Nanobody changes against the competence protein ComEA

The target is ComEA from an Oceanospirillaceae bacterium, a member of a family of DNA-binding proteins that help bacteria take up DNA from their surroundings. The sequence used here may be one domain of the protein.

Target sequence, ComEA: MKFIPFISALCLSLMLSWSPLSFGAGESINLNTANAQEIAEALSGVGPVKALAIIALRDELGGFTDINQLLKVKGIGVSTIQRIGEQIVLE

The site is built mostly from helices. A36, Q37 and A40 lie in one helical stretch, and P48, V49, K50, L52, A53, I55, A56 and D59 in another. Loop residues K74 and G75 sit at the edge. The surface is therefore largely greasy, with an acid, D59, at one end and lysines, K50 and K74, elsewhere.

The binder is a nanobody, a single antibody domain that grips its target mainly with three loops, the CDRs. Its residues are numbered sequentially along the chain, not by an antibody scheme.

Starting nanobody: QVQLQESGGGLVQAGGSLRLSCAASGSISSNNGMGWYRQAPGKQREFVAISYKGYTMYAGSVKGRFTISRDNAKNTVYLQMNSLEPEDTAVYYCNVYDRGVEYWGQGTQVTVSA

Backbone model:
Amino acid sequence: MKFIPFISALCLSLMLSWSPLSFGAGESINLNTANAQEIAEALSGVGPVKALAIIALRDELGGFTDINQLLKVKGIGVSTIQRIGEQIVLE
Amino acid sequence: QVQLQESGGGLVQAGGSLRLSCAASGSISSNNGMGWYRQAPGKQREFVAISYKGYTMYAGSVKGRFTISRDNAKNTVYLQMNSLEPEDTAVYYCNVYDRGVEYWGQGTQVTVSA
């Protein structure tokens, strides 16, 4: 059946976007446990100061429950959340 | 606008210490980030240290040797650099982050001789 190989190839191509060779690819990051260095290294467009701002906001809130809480950080907008959101876990 | 005045650079022998200062003046909010980057000849500017709301972060290459501190009343950030090595030779730039805008100093030269 020719149909099944194409579906498998599509699934594999999505998995390949998670390869360690891709920029921003890799394991998900838990914003409730990660340190600032891990955040700055993992999240594209989040440098040292924004990583510290995320940590400061996390402590103020007592943990994140909703990814949209990141909008409180200056310089993090909807486009940033759309770009990085698939990497983020809130445990 | 924010103006930055760096000081404290110079020539020092390996193993020595220097203390950099950067005073921010102008219209600056109470919730600002202050830090240091450096650029060696022929290299890209690299992160050194930053302080924001009492939180700090250091580059791995300087952790344990450099200490960032600040005097919020004077809007001044300091970098205490101990155990200096020739590879620490660079122009050191003050960086201030306020209300989503980054400001940069003109840089101060640090030269560490063997």

In the starting model, CDR2 supplied most of the contacts. I50 touched target V49 and L52, and Y52 lay against L52 and A53. Y55 met L52, I55, A56 and D59, with a hydrogen bond to D59, while M57 covered A36, Q37, P48 and L52. From CDR3, Y97 rested on V49 and hydrogen-bonded to the backbone of K74. Framework residue F47 touched P48.

Everything here, structures and outcomes alike, was computed rather than measured: each mutant was judged by its predicted complex with the target and by how favorable that interface looked. Each was compared with the parent sequence, meaning the best design up to that point, which at first was the starting nanobody.

Mutant 1. Y55R/Y97H changed one residue in CDR2 and one in CDR3, and computed binding went down sharply. The parent sequence was kept. Y55 had combined broad contact with L52, I55 and A56 with a hydrogen bond to D59, and Y97 had bridged V49 and K74. The model could not place the new side chains reliably, so their contacts are unknown. One possible reason is that arginine, though opposite in charge to D59, lacks tyrosine's aromatic ring. The pair does not show which change mattered more.

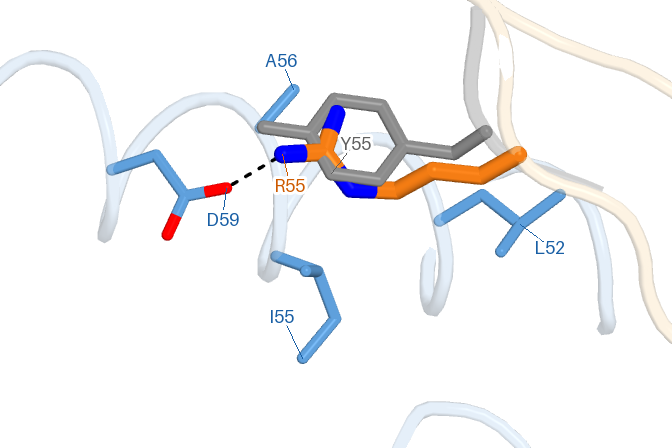
Close-up of Y55R from the Y55R/Y97H mutant, with the old side chain in gray, the new one in orange and target residues L52, I55, A56 and D59 in blue. Throughout, dashed lines are the polar contacts of just the one model drawn; the description keeps to bonds found in a majority of the models.

Mutant 2. Y55R/Y97W kept the same arginine in CDR2 but put tryptophan at position 97. It underperformed the parent sequence in silico, by a plain margin, and was not carried forward. Tryptophan is aromatic like the tyrosine it replaced, but larger, and may have been harder to fit beside V49 and K74. No trustworthy placement came out for either residue, and the two effects cannot be separated.

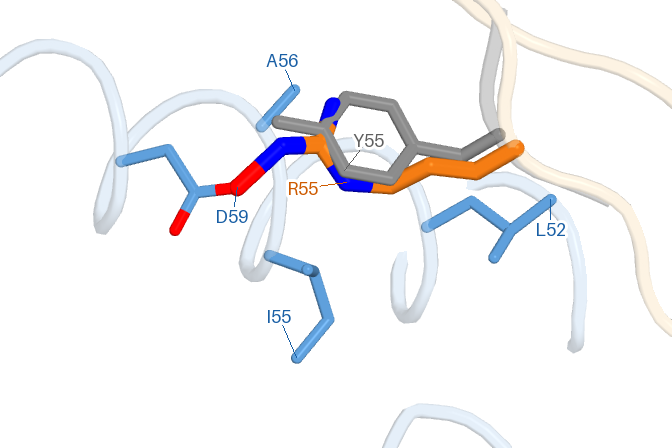
Close-up of Y55R from the Y55R/Y97W mutant, with target residues L52, I55, A56 and D59.

Mutant 3. Y55W/G100V paired a larger aromatic residue in CDR2 with a small greasy one in CDR3. Computed binding fell a long way, and the parent sequence stood. In the parent, G100 only grazed target K74, whereas Y55 was a major contact. Tryptophan keeps an aromatic ring but has no hydroxyl group, and its extra bulk may not have suited the space by L52 and D59. The predicted pose was too uncertain to read, so this remains a guess about a double change.

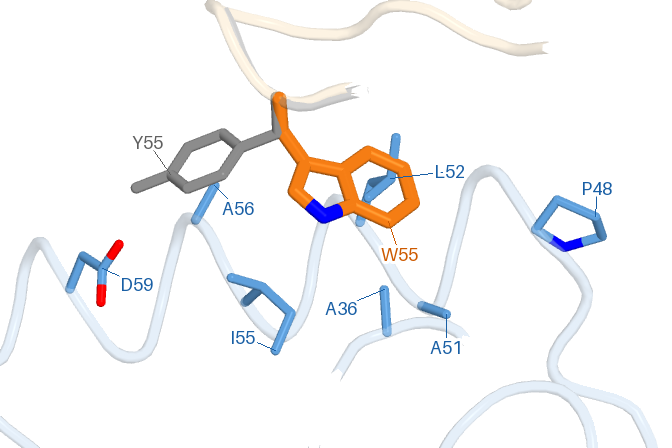
Close-up of Y55W, laid onto the earlier design's pose, with target residues A36, P48, A51, L52, I55, A56 and D59.

Mutant 4. Y97I was a single change in CDR3, and it heavily underperformed the parent sequence, which remained in place. Y97 had rested on V49 while its side chain hydrogen-bonded to the backbone of K74. Isoleucine could still offer a greasy surface to V49, but it has neither a ring nor a polar group, which probably counted against it. Its actual contacts could not be read with confidence.

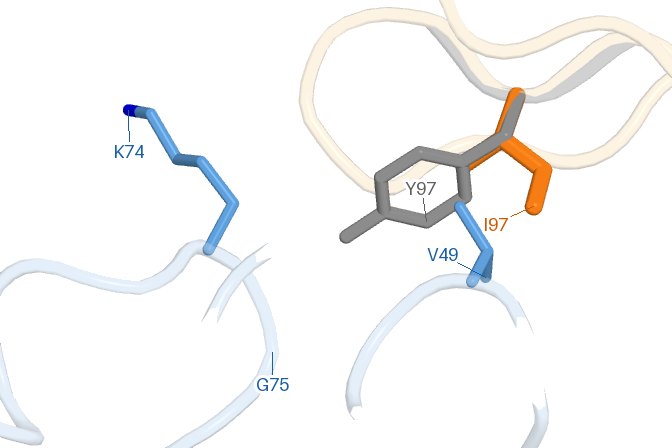
Close-up of Y97I, laid onto the earlier design's pose, with target residues V49, K74 and G75.

Mutant 5. Y55D replaced the CDR2 tyrosine with an acid, and computed binding dropped severely. The change was discarded. The tyrosine had sat beside target D59, itself acidic, and against the greasy L52, I55 and A56. A second negative charge there would be expected to repel D59 while giving the greasy residues little to hold. The model gave no dependable pose to confirm this.

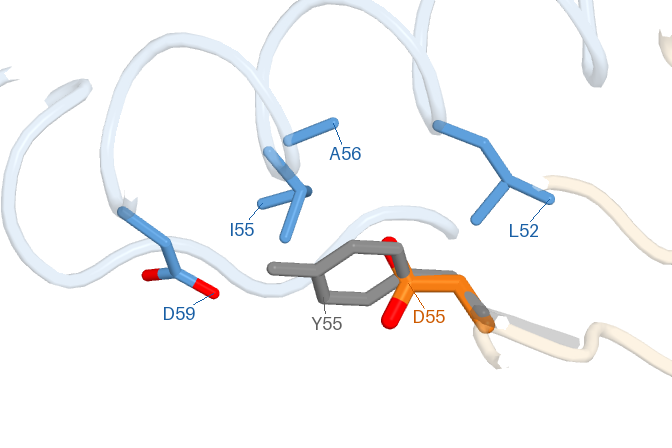
Close-up of Y55D, laid onto the earlier design's pose, with target residues L52, I55, A56 and D59.

Mutant 6. Y97R/G100Y altered two CDR3 positions at once and came out worse than the parent sequence in silico, so neither change was retained. Before, Y97 contacted V49 and K74, and G100 only brushed K74. Arginine brings a positive charge close to a lysine, so like charges may have worked against it. The new tyrosine at 100 may have mattered too; with no reliable placement for either, the blame cannot be divided.

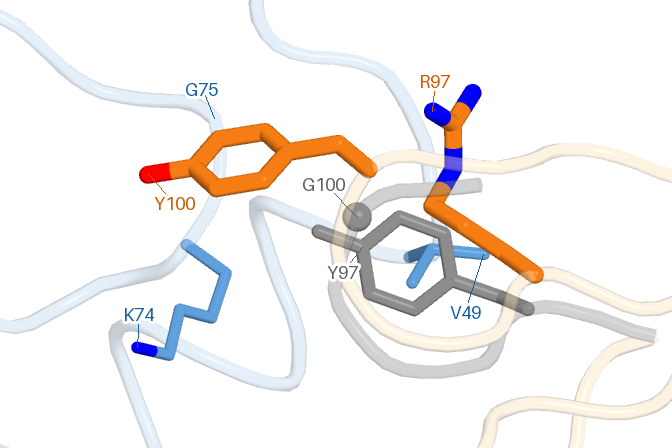
Close-up of Y97R/G100Y, with target residues V49, K74 and G75.

Mutant 7. M57D/Y97V changed one residue in CDR2 and one in CDR3, and it underperformed the parent sequence. The parent carried on. Here the model did show a pose, but a different one. D57 formed a salt bridge with target K72, as opposite charges can, and V97 touched V78 and S79. Gone were the old contacts of M57 with A36, Q37, P48 and L52, and those of Y97 with V49 and K74. The new salt bridge apparently did not make up for what was lost.

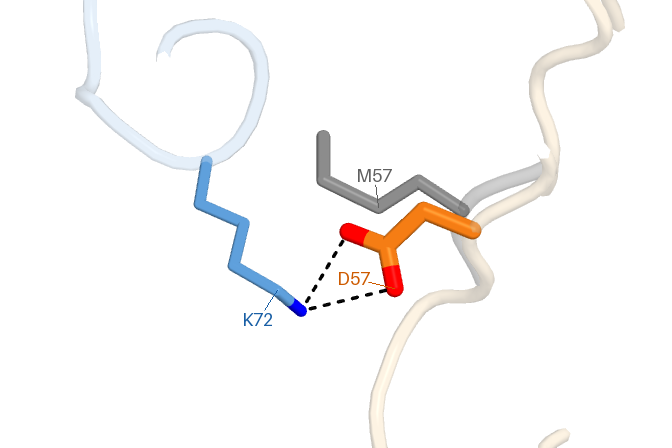
Close-up of M57D from the M57D/Y97V mutant, with the old binder laid onto the new pose and target residue K72.

Mutant 8. Y55F removed just the hydroxyl group from the CDR2 tyrosine. Computed binding went down by a large margin, and the parent sequence was unchanged. Phenylalanine keeps the ring that could lie against L52, I55 and A56, but its side chain cannot hydrogen-bond to D59. That loss is the likeliest explanation, although this model gave no clear view of the new contacts.

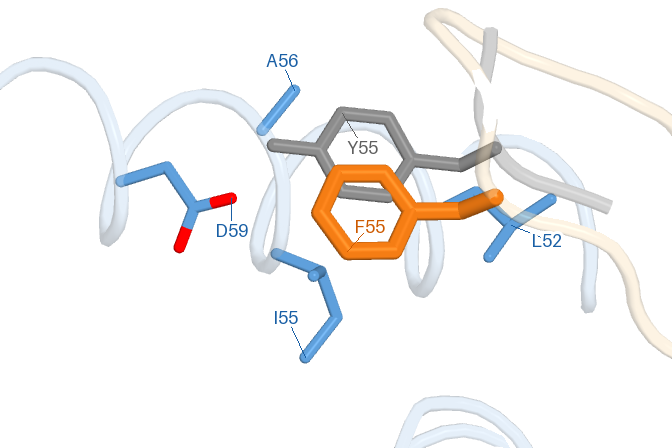
Close-up of Y55F in the starting nanobody, with target residues L52, I55, A56 and D59.

Mutant 9. Y55S did the reverse, keeping a hydroxyl group but losing the ring. It, too, fell far behind the parent sequence in silico and was dropped. Serine is small, so it could cover little of the greasy surface formed by L52, I55 and A56. Its position was not predicted with any certainty, but the result fits the idea that a hydroxyl alone is not enough here.

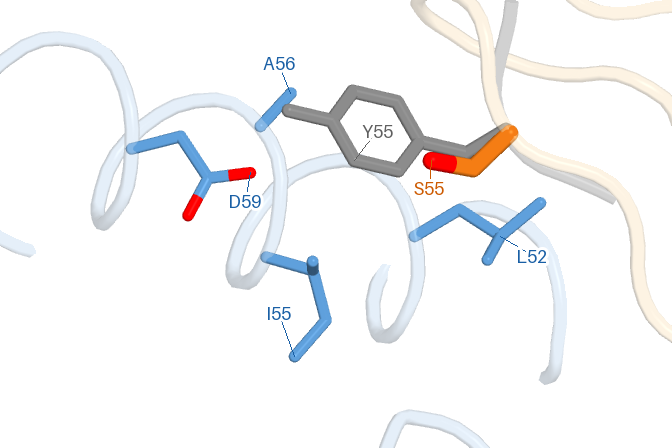
Close-up of Y55S, laid onto the earlier design's pose, with target residues L52, I55, A56 and D59.

Mutant 10. Y52P put proline at a different CDR2 position, and the computed result was much poorer than the parent sequence, which was kept. Y52 had laid its aromatic side chain against target L52 and A53. Proline is smaller, has no aromatic ring and restricts the backbone, any of which could have disturbed the loop. No confident arrangement was available to tell these possibilities apart.

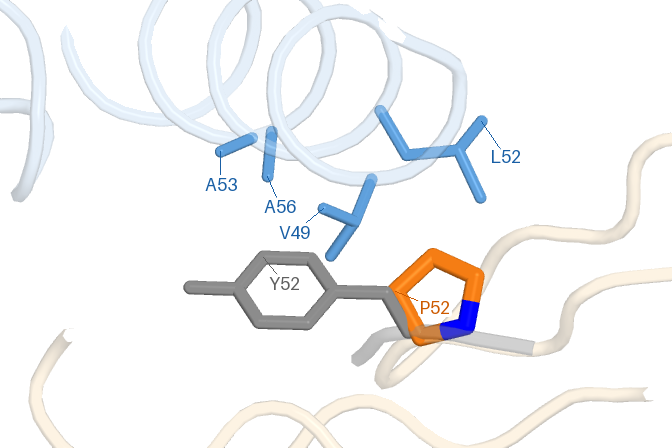
Close-up of Y52P, laid onto the earlier design's pose, with target residues V49, L52, A53 and A56.

Mutant 11. Y52W enlarged the same CDR2 side chain, and predicted binding weakened plainly; the tyrosine stayed. This time the contacts were visible, and there were more of them: W52 touched V49, L52, A53 and A56, where Y52 had met only L52 and A53. The contacts therefore do not explain the result. It is a useful warning that covering more of the target is not the same as a better predicted interface.

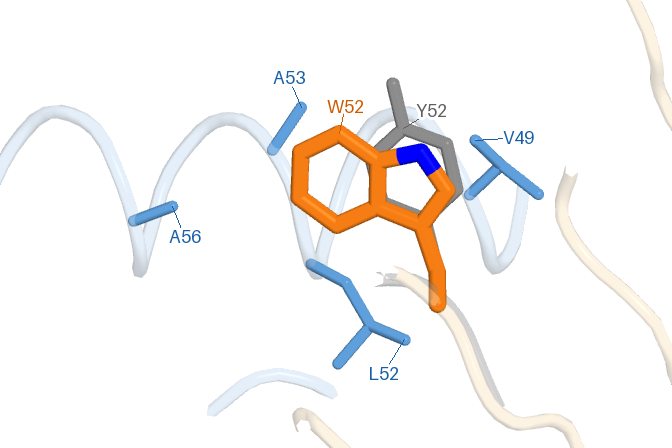
Close-up of Y52W, with the old binder laid onto the new pose and target residues V49, L52, A53 and A56.

Mutant 12. M57D tested the CDR2 acid without any change at 97, and computed binding collapsed relative to the parent sequence. M57 was retained. The methionine had covered A36, Q37, P48 and L52, a mostly nonpolar patch. An aspartate would probably pay a price for placing its charge there. The model did not fix its new position, so the salt bridge to K72 seen in the earlier double mutant cannot be assumed here.

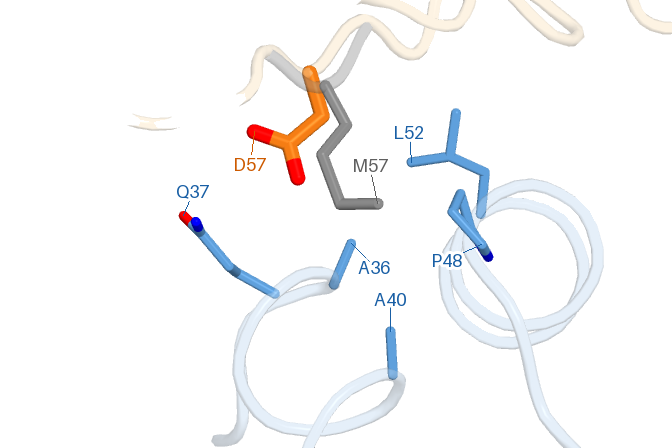
Close-up of M57D, laid onto the earlier design's pose, with target residues A36, Q37, A40, P48 and L52.

Mutant 13. Y97L placed another greasy, nonaromatic side chain in CDR3, and it underperformed in silico, though less drastically than isoleucine had. The parent sequence again went forward. Leucine could in principle touch V49, but like isoleucine it lacks both a ring and a polar group to replace the tyrosine's. Its real contacts were not resolved.

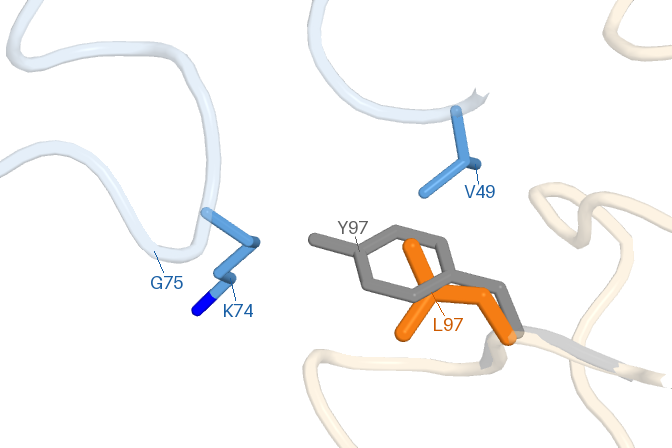
Close-up of Y97L, laid onto the earlier design's pose, with target residues V49, K74 and G75.

Mutant 14. Y55H exchanged the CDR2 tyrosine for a smaller ring that is also polar. Computed binding went down plainly, and the change was not adopted. Histidine retains some of both features of tyrosine, but it is shorter and may not have reached L52, I55, A56 and D59 equally well. With its placement unsettled, that is only an inference.

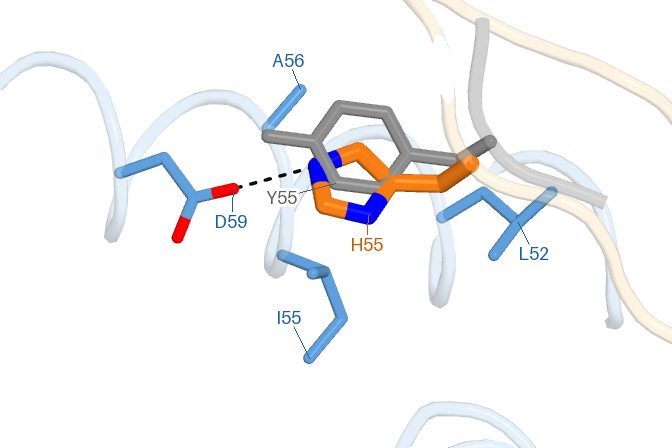
Close-up of Y55H, with target residues L52, I55, A56 and D59.

Mutant 15. I50V trimmed a greasy CDR2 side chain slightly, and it outperformed the parent sequence in silico. It became the new parent. I50 had touched V49 and L52; V50 kept both and added P48, while the neighboring Y52 gained contact with A56. The smaller side chain may have let the loop settle more closely on this nonpolar surface.

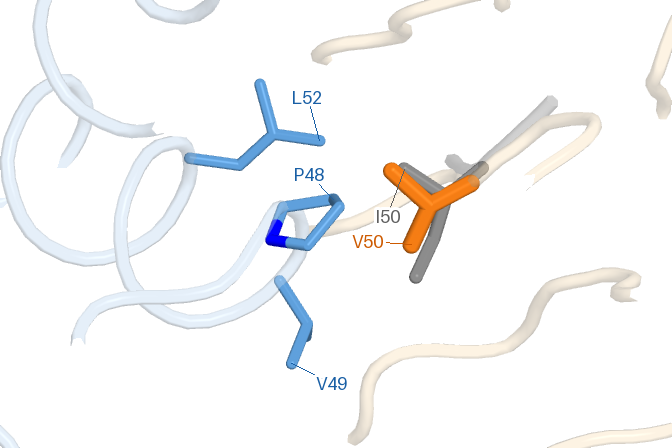
Close-up of I50V, with target residues P48, V49 and L52.

Mutant 16. Y97H was now made on the parent sequence carrying V50, and computed binding was essentially unchanged. With no gain, it was not carried forward. Y97 in this parent touched V49 and K50 and hydrogen-bonded to the backbone of K74; H97 kept only the contact with V49. Histidine is still a polar ring, which may be why it was tolerated where isoleucine and leucine were not, though those were tested with I50 in place.

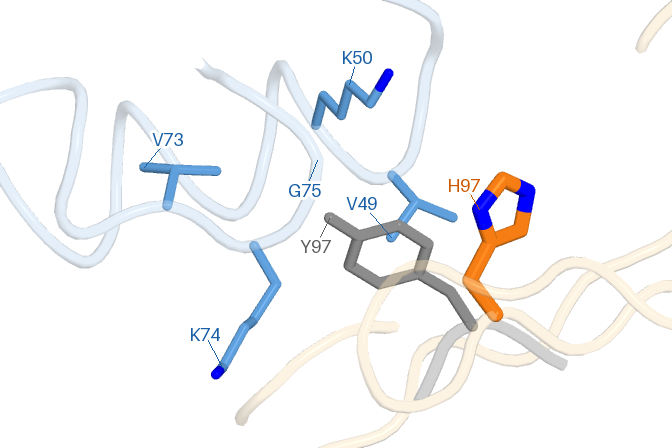
Close-up of Y97H, with target residues V49, K50, V73, K74 and G75.

Mutant 17. Y55V put a small greasy side chain in CDR2, and it fared far worse than the parent sequence in silico. The V50 design remained the parent. Valine has neither the ring that covered L52, I55 and A56 nor the hydroxyl that could bond to D59, so a large loss is unsurprising. How it actually sat could not be determined.

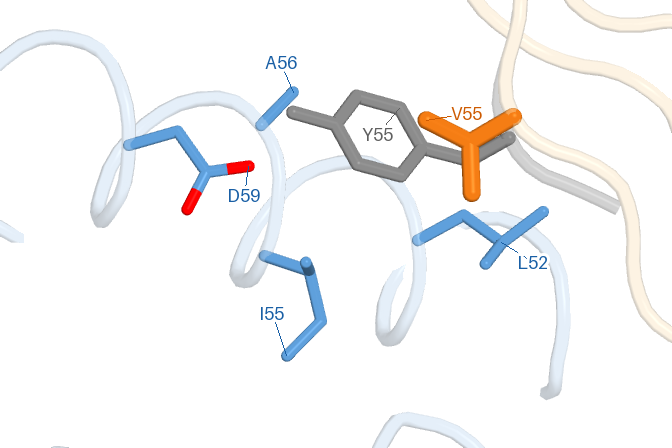
Close-up of Y55V, with target residues L52, I55, A56 and D59.

Mutant 18. Y97H/G100N combined two CDR3 changes, and computed binding went up. Both were carried forward, joining V50 in the parent sequence. H97 again touched only V49, but N100 hydrogen-bonded to target K50 and contacted G75, where G100 had merely grazed K74 and G75. In CDR2, V50 lost V49 and Y52 exchanged A56 for V49. Since Y97H alone had changed nothing on the same background, polar N100 probably supplied the gain, though G100N was never tested by itself.

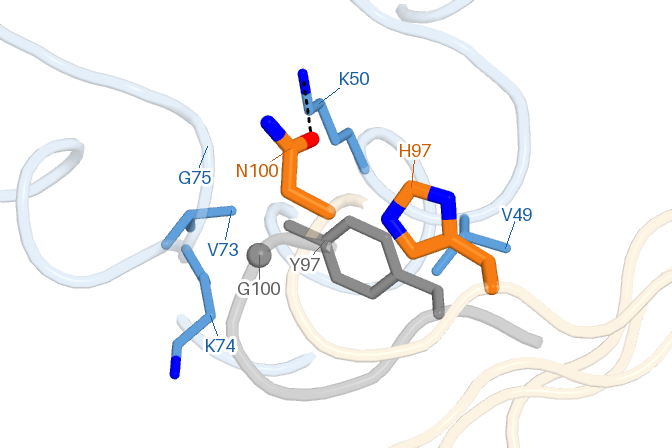
Close-up of Y97H/G100N, with target residues V49, K50, V73, K74 and G75.

Mutant 19. Y55F returned on this improved background, and once more it underperformed the parent sequence by a wide margin. Y55 was kept. This time the model showed the contacts: F55 still met L52, I55, A56 and D59, exactly as the tyrosine had, and only the hydrogen bond to D59 was missing. That points strongly to the hydroxyl group as the feature the prediction favored.

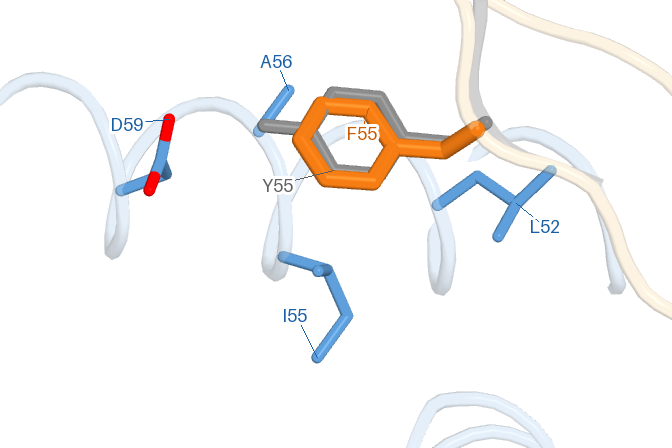
Close-up of Y55F in the nanobody carrying V50, H97 and N100, with target residues L52, I55, A56 and D59.

The overall best was therefore the Y97H/G100N mutant built on I50V. It differs from the starting nanobody at three positions and was predicted to bind far better, although its modelled interface earned only moderate confidence.

Final nanobody: QVQLQESGGGLVQAGGSLRLSCAASGSISSNNGMGWYRQAPGKQREFVAVSYKGYTMYAGSVKGRFTISRDNAKNTVYLQMNSLEPEDTAVYYCNVHDRNVEYWGQGTQVTVSA

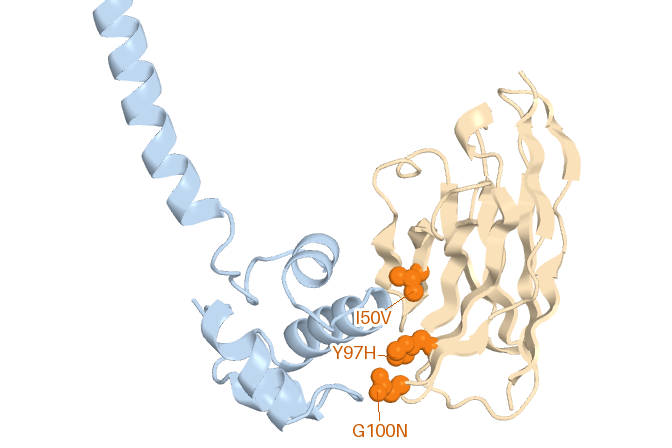
The whole final complex, with the target in pale blue, the binder in pale orange and the side chains that differ from the start shown as orange spheres.

What this target wants from a binder

The predictions favor a nanobody whose CDR2 lies on the greasy helical surface around P48, V49, L52, A53, I55 and A56, with polar contacts at the edges.

Binder position 55 is the clearest case. It calls for tyrosine, which offers a ring to L52, I55 and A56 and a hydroxyl to D59. Every replacement there lowered computed binding, alone or in a pair, whether it was charged, small, greasy or another aromatic. Phenylalanine is the most instructive, because it kept the contacts and lost only the hydrogen bond.

Position 57 favors a nonpolar side chain such as methionine over A36, Q37 and P48. Aspartate is best avoided: it did badly alone, and in a pair it came with a shifted pose. Position 52 favors tyrosine against L52 and A53; proline and the bulkier tryptophan both scored lower. At position 50, a compact greasy residue suits the site, with valine preferred over isoleucine.

In CDR3, position 97 accepts tyrosine or histidine beside V49. Isoleucine and leucine were poor, while tryptophan, arginine and valine were tried only alongside other changes, so the case against them is weaker. At position 100, asparagine looks helpful because it can reach K50 and G75, but its benefit is inferred from a pair. Valine and tyrosine there appeared only in losing pairs and remain unsettled. Framework F47, which touches P48, was never varied, so its importance is untested.

The broader lesson is to match chemistry, not just to add contact. Y52W gained contacts and was predicted to bind less well, while Y55F lost a single hydrogen bond and fell far behind. Whether the final nanobody really binds ComEA is a question only an experiment can answer.